# Designing a minibinder against a plant C2 domain

How do you hold on to a surface that offers exposed backbone, greasy side chains and charges side by side? This site, on a C2 domain-containing protein from Pentapetalae, is a β-strand bordered by loops and helices. A binder has to replace water's hydrogen bonds along that strand while covering the nonpolar groups around it. All structures and binding outcomes here are computed predictions, not assay results.

Target sequence: MNPLSLSSSSSRLLEVTVISGENLLDNRKQPVKKNAFVNIKSESYSCNLQTTKMDKEGGGFPKWNEKLIVDLPMHARHLTVEVQCKSSSGIKTIGIAKVPTSDFIGGILPEDYLHFLSYRLRNEKGEKNGIIIFLLGLRMRRPSLKVRPAVLRLIRSSGRPHR

Starting 77-residue minibinder: MSKEKKEYFKAILDDFLEKVKRRSEDSVMAGIALYKNITKEEVEEVKEEYEKKGITLKPYEDPEDGPSVAIFPPKNQ

The binder's first strand pairs with the target strand around Leu114 to Arg120, and its first helix rests on the target loop around Ile108. Each trial mutates the binder and is compared with the parent sequence, the best design up to that point.

## Trial 1: E25F and Y35L

Loop residue Glu25 forms a salt bridge with target Arg122, while Tyr35, in another loop, grazes target Pro110. Predicted affinity is essentially unchanged, so the parent sequence stays. Phe25 gives up the bridge and Leu35 settles against target Asp112, possibly offsetting the loss.

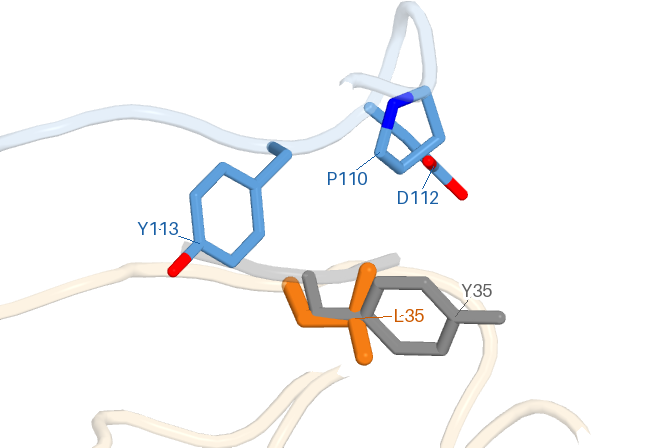
Y35L beside target Pro110, Asp112 and Tyr113, with the old side chain gray, the new one orange and target residues blue. Throughout, dashed lines are the polar contacts of just the one model drawn; some don't hold up in repeat predictions, and the text doesn't count them.

## Trial 2: S27V and I32T

In the first strand, Ser27 touches target Tyr119, and Ile32 pairs with the backbone of target Phe116 while contacting its ring and Ile155. The modelled interface holds about level, and neither mutation is kept. Val27 retains its contact, but Thr32 only brushes target Leu114 and His115. The contacts don't explain why this costs so little.

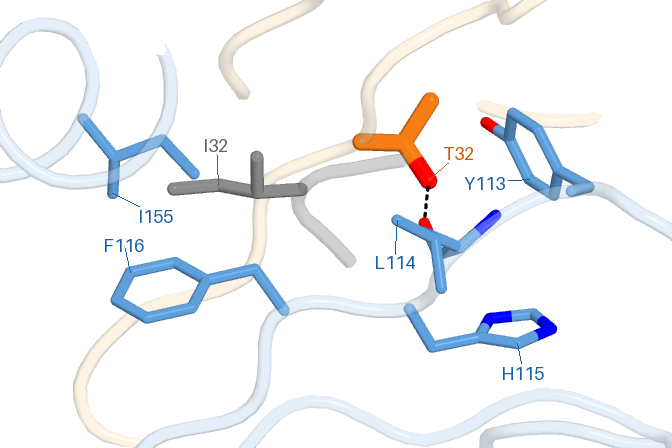
I32T with target Leu114, His115, Phe116 and Ile155.

## Trial 3: V28L

Val28 makes backbone hydrogen bonds with target Ser118 and nestles among Tyr119, Arg120 and Ile131. Leucine is expected to leave affinity about the same and is not adopted. It reaches the same partners, so its extra carbon apparently adds little.

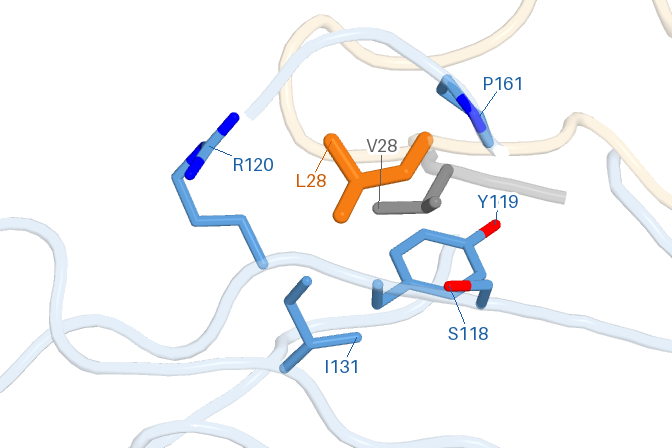
V28L among target Ser118, Tyr119, Arg120 and Ile131.

## Trial 4: R23M and I32L

Loop residue Arg23 hardly reaches target Asp103, and Ile32 lies against target Phe116 and Ile155. The modelled interface improves, and both mutations enter the parent sequence. Met23 rests against Asp103, while Leu32 keeps the Phe116 pairing but loses Ile155. Methionine's closer fit may help, though the two effects aren't separated.

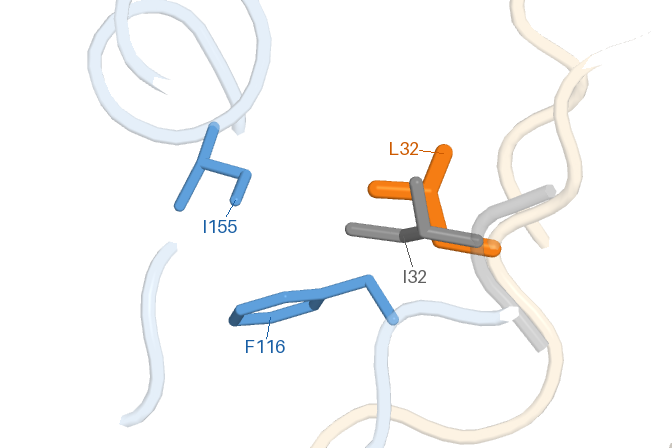
I32L near target Phe116 and Ile155.

## Trial 5: D26I, Y60M and F72S

Loop residue Asp26 pairs with the backbone of target Arg120 and forms a salt bridge with Arg122. Tyr60 and Phe72, on the second and third strands, touch the target helix at Leu154, with Phe72 also reaching Ser158. This combination is predicted to diminish binding and is dropped. Ile26 loses both polar interactions, Met60 moves to target Val151, and Ser72 is left with almost no contact. Lost charge pairing and lost helix coverage could each contribute.

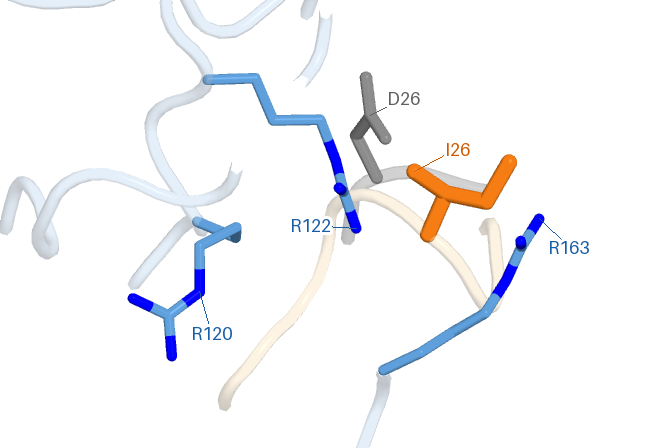
D26I near target Arg120 and Arg122.

## Trial 6: M23A

Met23 lies against target Asp103. With alanine, predicted affinity decreases, so methionine stays. The methyl group scarcely reaches Asp103, suggesting that methionine's length is useful here.

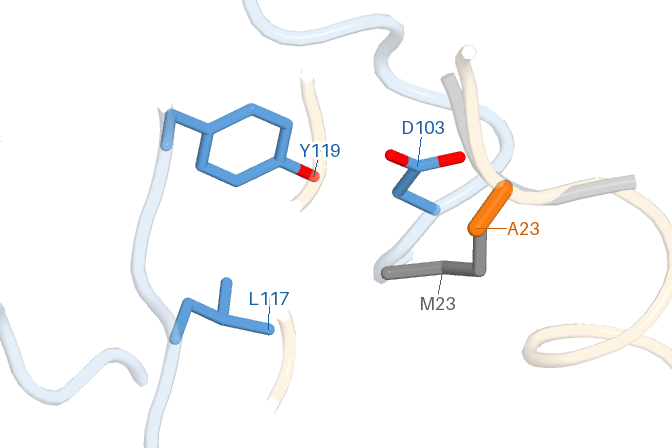
M23A with target Asp103, Leu117 and Tyr119.

## Trial 7: K36L and Y60R

Loop residue Lys36 forms a salt bridge with target Asp112, and Tyr60 touches target Leu154. The modelled interface deteriorates sharply, and both mutations are discarded. No reliable binding pose emerges, so new contacts can't be read. Removing a salt bridge and placing a charge against a nonpolar helix face are both plausible causes.

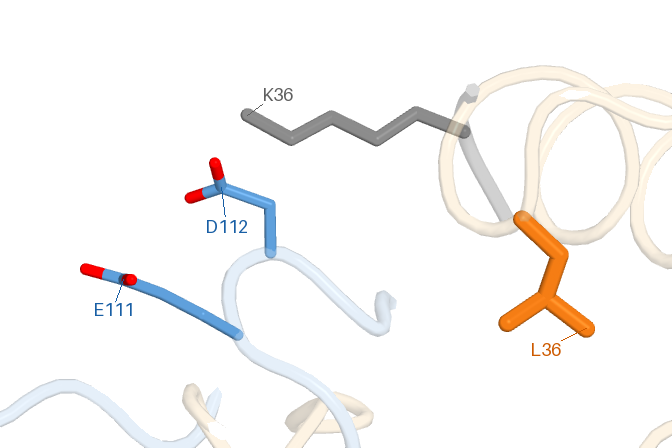
K36L laid onto the earlier design's pose, near target Glu111 and Asp112.

## Trial 8: V28H and L34Y

Val28 occupies the target patch around Tyr119, Arg120 and Ile131. Loop residue Leu34 pairs with the backbone of target Leu114 and touches Val151. Together the mutations are expected to reduce affinity, and the parent sequence stands. His28 keeps target Ser118 and meets His162 but leaves that patch, while Tyr34 retains its side-chain contacts without the backbone pairing. Either loss might matter.

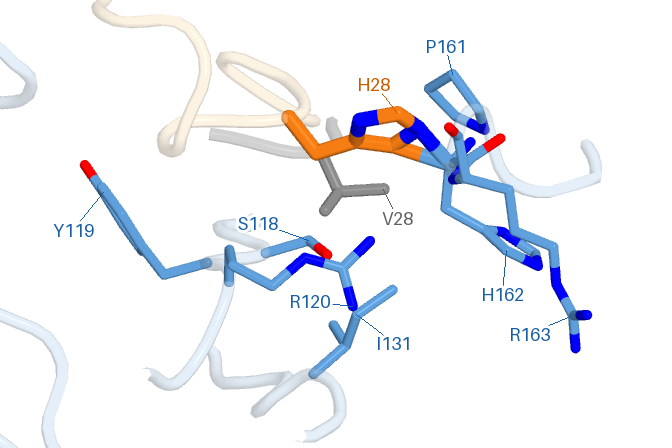
V28H with target Ser118, Tyr119, Arg120, Ile131 and His162.

## Trial 9: D26Y

Asp26 engages the backbone of target Arg120 and the charge of Arg122. Tyrosine is predicted to diminish binding and is set aside. The backbone pairing survives, but contact with Arg122 disappears, which points to the carboxylate as the useful feature.

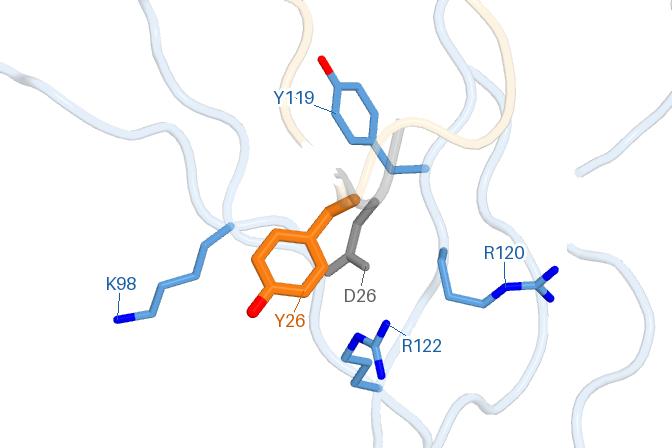
D26Y near target Arg120 and Arg122.

## Trial 10: S27T and A33Y

Along the first strand, Ser27 touches target Tyr119 and Ala33 touches target Tyr113. Predicted affinity increases, and both mutations are carried forward. Thr27 keeps the same partner. Tyr33 takes over backbone pairing with target Leu114 and reaches Val151, while binder Tyr35 now pairs with target Asp112. This realignment is a likely reason, although Tyr33 isn't tested alone here.

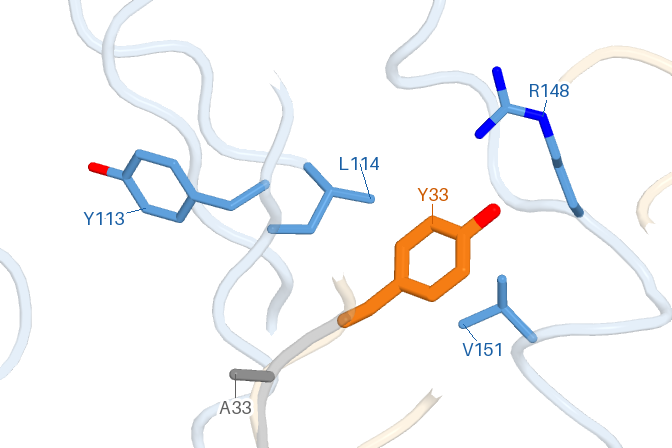
A33Y with target Tyr113, Leu114 and Val151.

## Trial 11: Y8K, D15E and V28A

On the binder's helix, Tyr8 touches target Ile108, and Asp15 contacts Gly107 and hydrogen-bonds to the Ile108 backbone. Val28 still covers the target's Ile131 patch. A large drop in affinity is predicted, so none is kept. The complex has no trustworthy pose. Disturbing helix and strand contacts together may be too much, but no single mutation can be blamed.

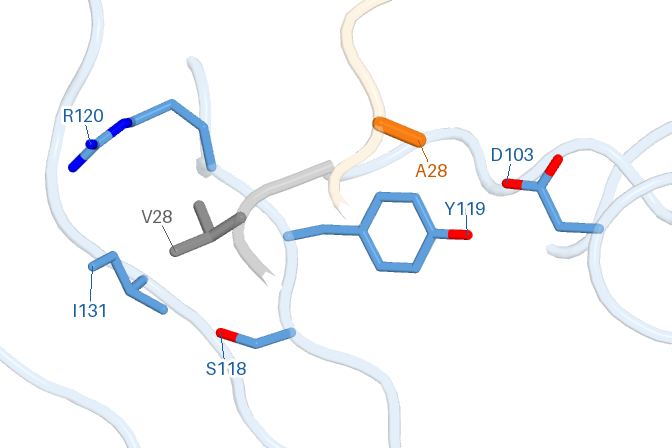
V28A laid onto the earlier design's pose, with target Ser118, Tyr119, Arg120 and Ile131.

## Trial 12: L34R

Leu34 now sits against target Pro110 and Tyr113. The modelled interface deteriorates with arginine, and leucine remains. Arg34 touches target Asp112 and Leu114 but comes close to Arg148, and binder Tyr35 loses its backbone pairing. Repulsion between the arginines probably contributes.

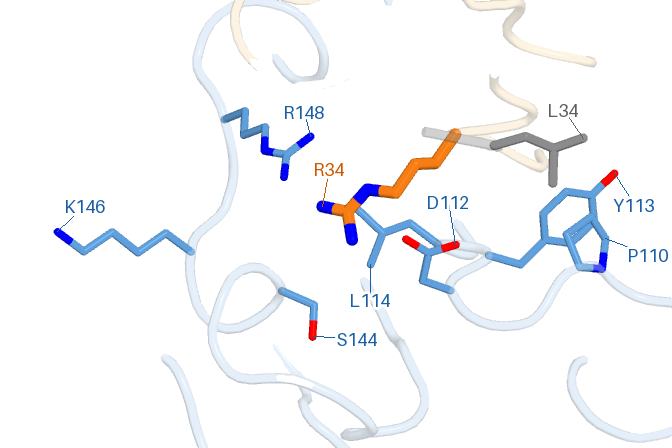
L34R with target Pro110, Asp112, Tyr113, Leu114 and Arg148.

## Trial 13: E64D

Loop residue Glu64 makes only marginal contact with target Arg148. Shortening it is expected to reduce affinity, so the parent sequence is retained. Asp64 gains a salt bridge with target Arg142, yet binder Tyr35 loses its pairing with target Asp112 and its contact with Leu114. The new bridge apparently doesn't make up for those losses.

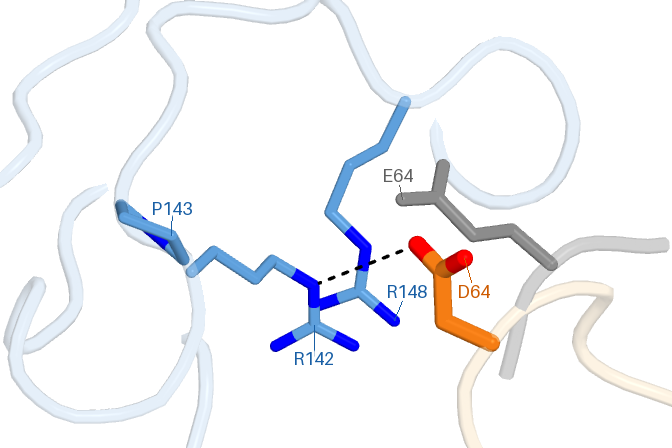
E64D near target Arg142 and Arg148.

## Trial 14: T27S, V28Y and Y60F

Thr27 touches target Tyr119, Val28 covers the Ile131 patch, and Tyr60 now only skims the target helix. These mutations are predicted to boost binding, and all join the parent sequence. Tyr28 keeps valine's partners, reaches target Pro161 and pairs with the His162 backbone. Ser27 also hydrogen-bonds to His162, while Phe60 makes little contact. Engaging this additional target loop may explain the gain, though the credit can't be divided.

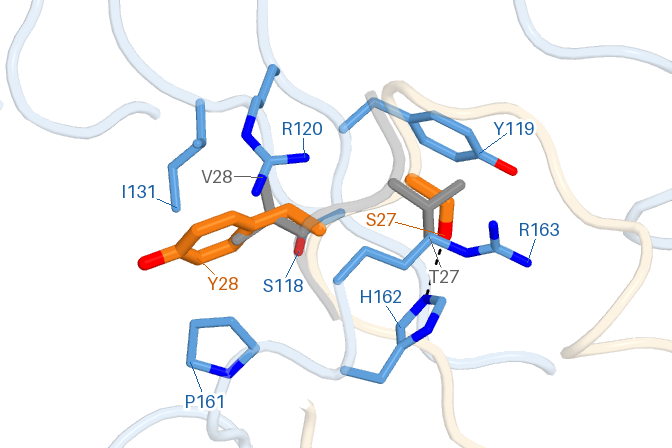
V28Y and T27S with target Tyr119, Arg120, Ile131, Pro161 and His162.

## Trial 15: S27G and Y28P

Ser27 contacts target Tyr119 and His162, while Tyr28 pairs with the backbones of target Ser118 and His162. Predicted affinity decreases steeply, and both mutations are rejected. The binder shifts, Gly27 retains little contact, and Pro28 lies against target Asp103, Leu117 and Tyr119 with no pairing. Proline lacks a backbone NH and glycine adds flexibility, so both could undermine the strand.

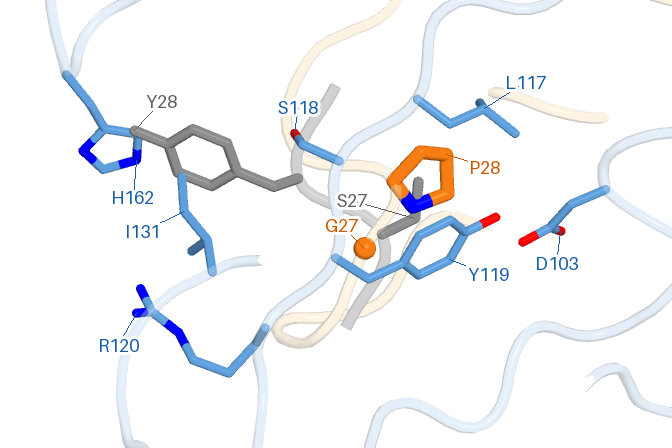
Y28P and S27G with target Asp103, Leu117, Ser118, Tyr119 and His162.

## Trial 16: Y33A

Tyr33 pairs with target Leu114, and its ring contacts Leu114, Phe116 and Val151. Alanine is expected to reduce affinity, so tyrosine stays. Ala33 keeps the pairing and the Phe116 contact but loses the rest, suggesting that the ring contributes beyond what the backbone supplies.

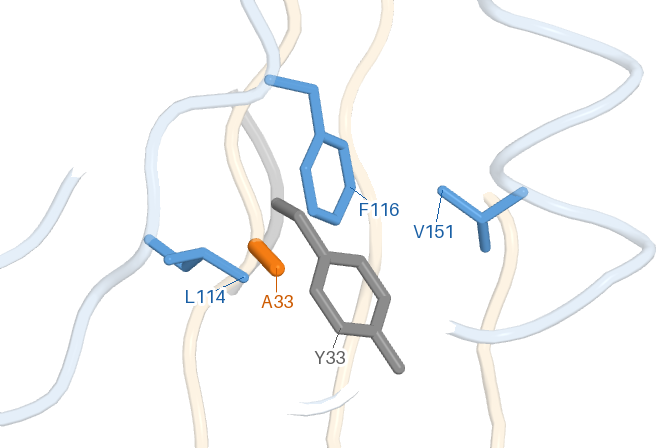
Y33A with target Leu114, Phe116 and Val151.

## Trial 17: L34Y

Leu34 rests against target Pro110. The modelled interface improves, and tyrosine enters the parent sequence. The pose shifts: Tyr34 pairs with the backbone of target Asp112 and touches Arg141, binder Leu32 takes over pairing with target Leu114, and binder Tyr8 hydrogen-bonds to the backbone of target Glu111. The gain may come from this broader rearrangement. The same mutation fared differently in trial 8, with His28 and an earlier parent sequence, so context seems to matter.

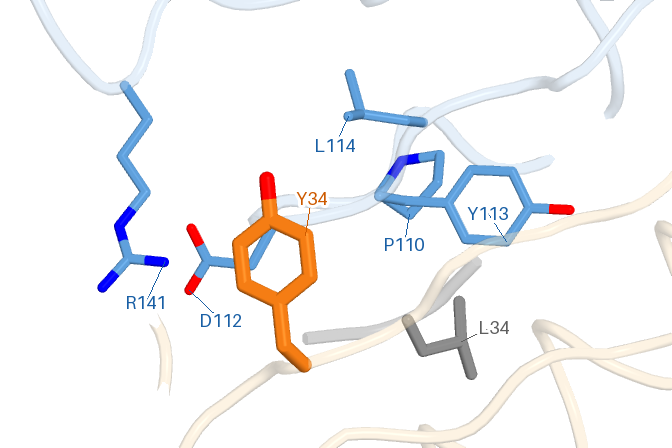
L34Y with target Pro110, Asp112, Leu114 and Arg141.

## Trial 18: K19L and L32W

Helix residue Lys19 lies along target Asp103 to Ile105 and hydrogen-bonds to the Phe104 backbone. Leu32 pairs with target Leu114 and touches Val151. The mutations are predicted to diminish binding greatly and are not kept. Leu19 cannot make lysine's hydrogen bond, and in a shifted pose Trp32 meets target Leu109, Tyr113 and His115 instead. Binder Tyr8, Asp15 and Arg22 lose hydrogen bonds too. A loosened helix and an oversized strand residue may both be involved.

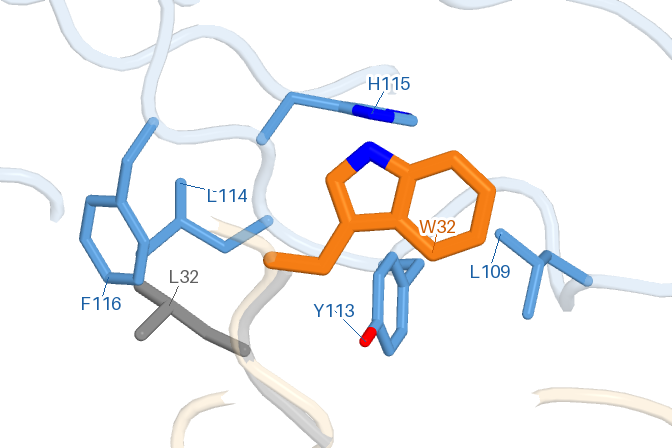
L32W with target Leu109, Tyr113, Leu114 and His115, the old binder laid onto the new pose.

## What this target wants from a binder

The best design comes from trial 17 and carries R23M, V28Y, I32L, A33Y, L34Y and Y60F. Its interface is confidently modelled, and its predicted binding is far better than the starting design's.

Final sequence: MSKEKKEYFKAILDDFLEKVKRMSEDSYMAGLYYYKNITKEEVEEVKEEYEKKGITLKPFEDPEDGPSVAIFPPKNQ

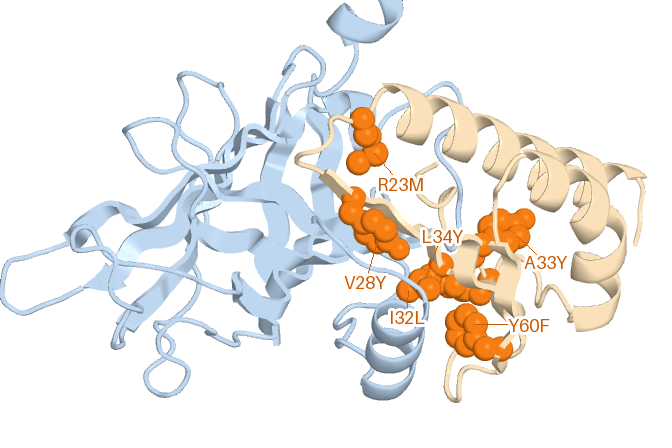
The final complex, with the target pale blue, the binder pale orange and side chains that differ from the start as orange spheres.

The predictions favor continuous backbone pairing, with binder Asp26, Tyr28, Ala30, Leu32 and Tyr34 facing target Arg120, Ser118, Phe116, Leu114 and Asp112 respectively. Along this stretch they favor tyrosine at 33 and 34, tyrosine or a branched hydrophobic residue at 28, and moderate bulk at 32.

Around the strand, they favor an acid at 26 for target Arg122 and methionine over alanine at 23 for target Asp103. In the final model, binder Tyr8, Ile12, Asp15 and Lys19 hold the target loop around Ile108 through nonpolar contacts and hydrogen bonds to its backbone. Binder Phe60 and Phe72 cover the helix around target Leu154, while Asp62 and Asp65 meet target Arg148 and Arg142. These supporting residues were not tested individually.

The predictions argue against arginine at 34, alanine at 33 and shortening Glu64. Combinations that put glycine and proline in the strand, replace Lys19 alongside a bulky residue at 32, or exchange Lys36 while adding charge at 60 fare especially poorly, as does changing Tyr8, Asp15 and Val28 together.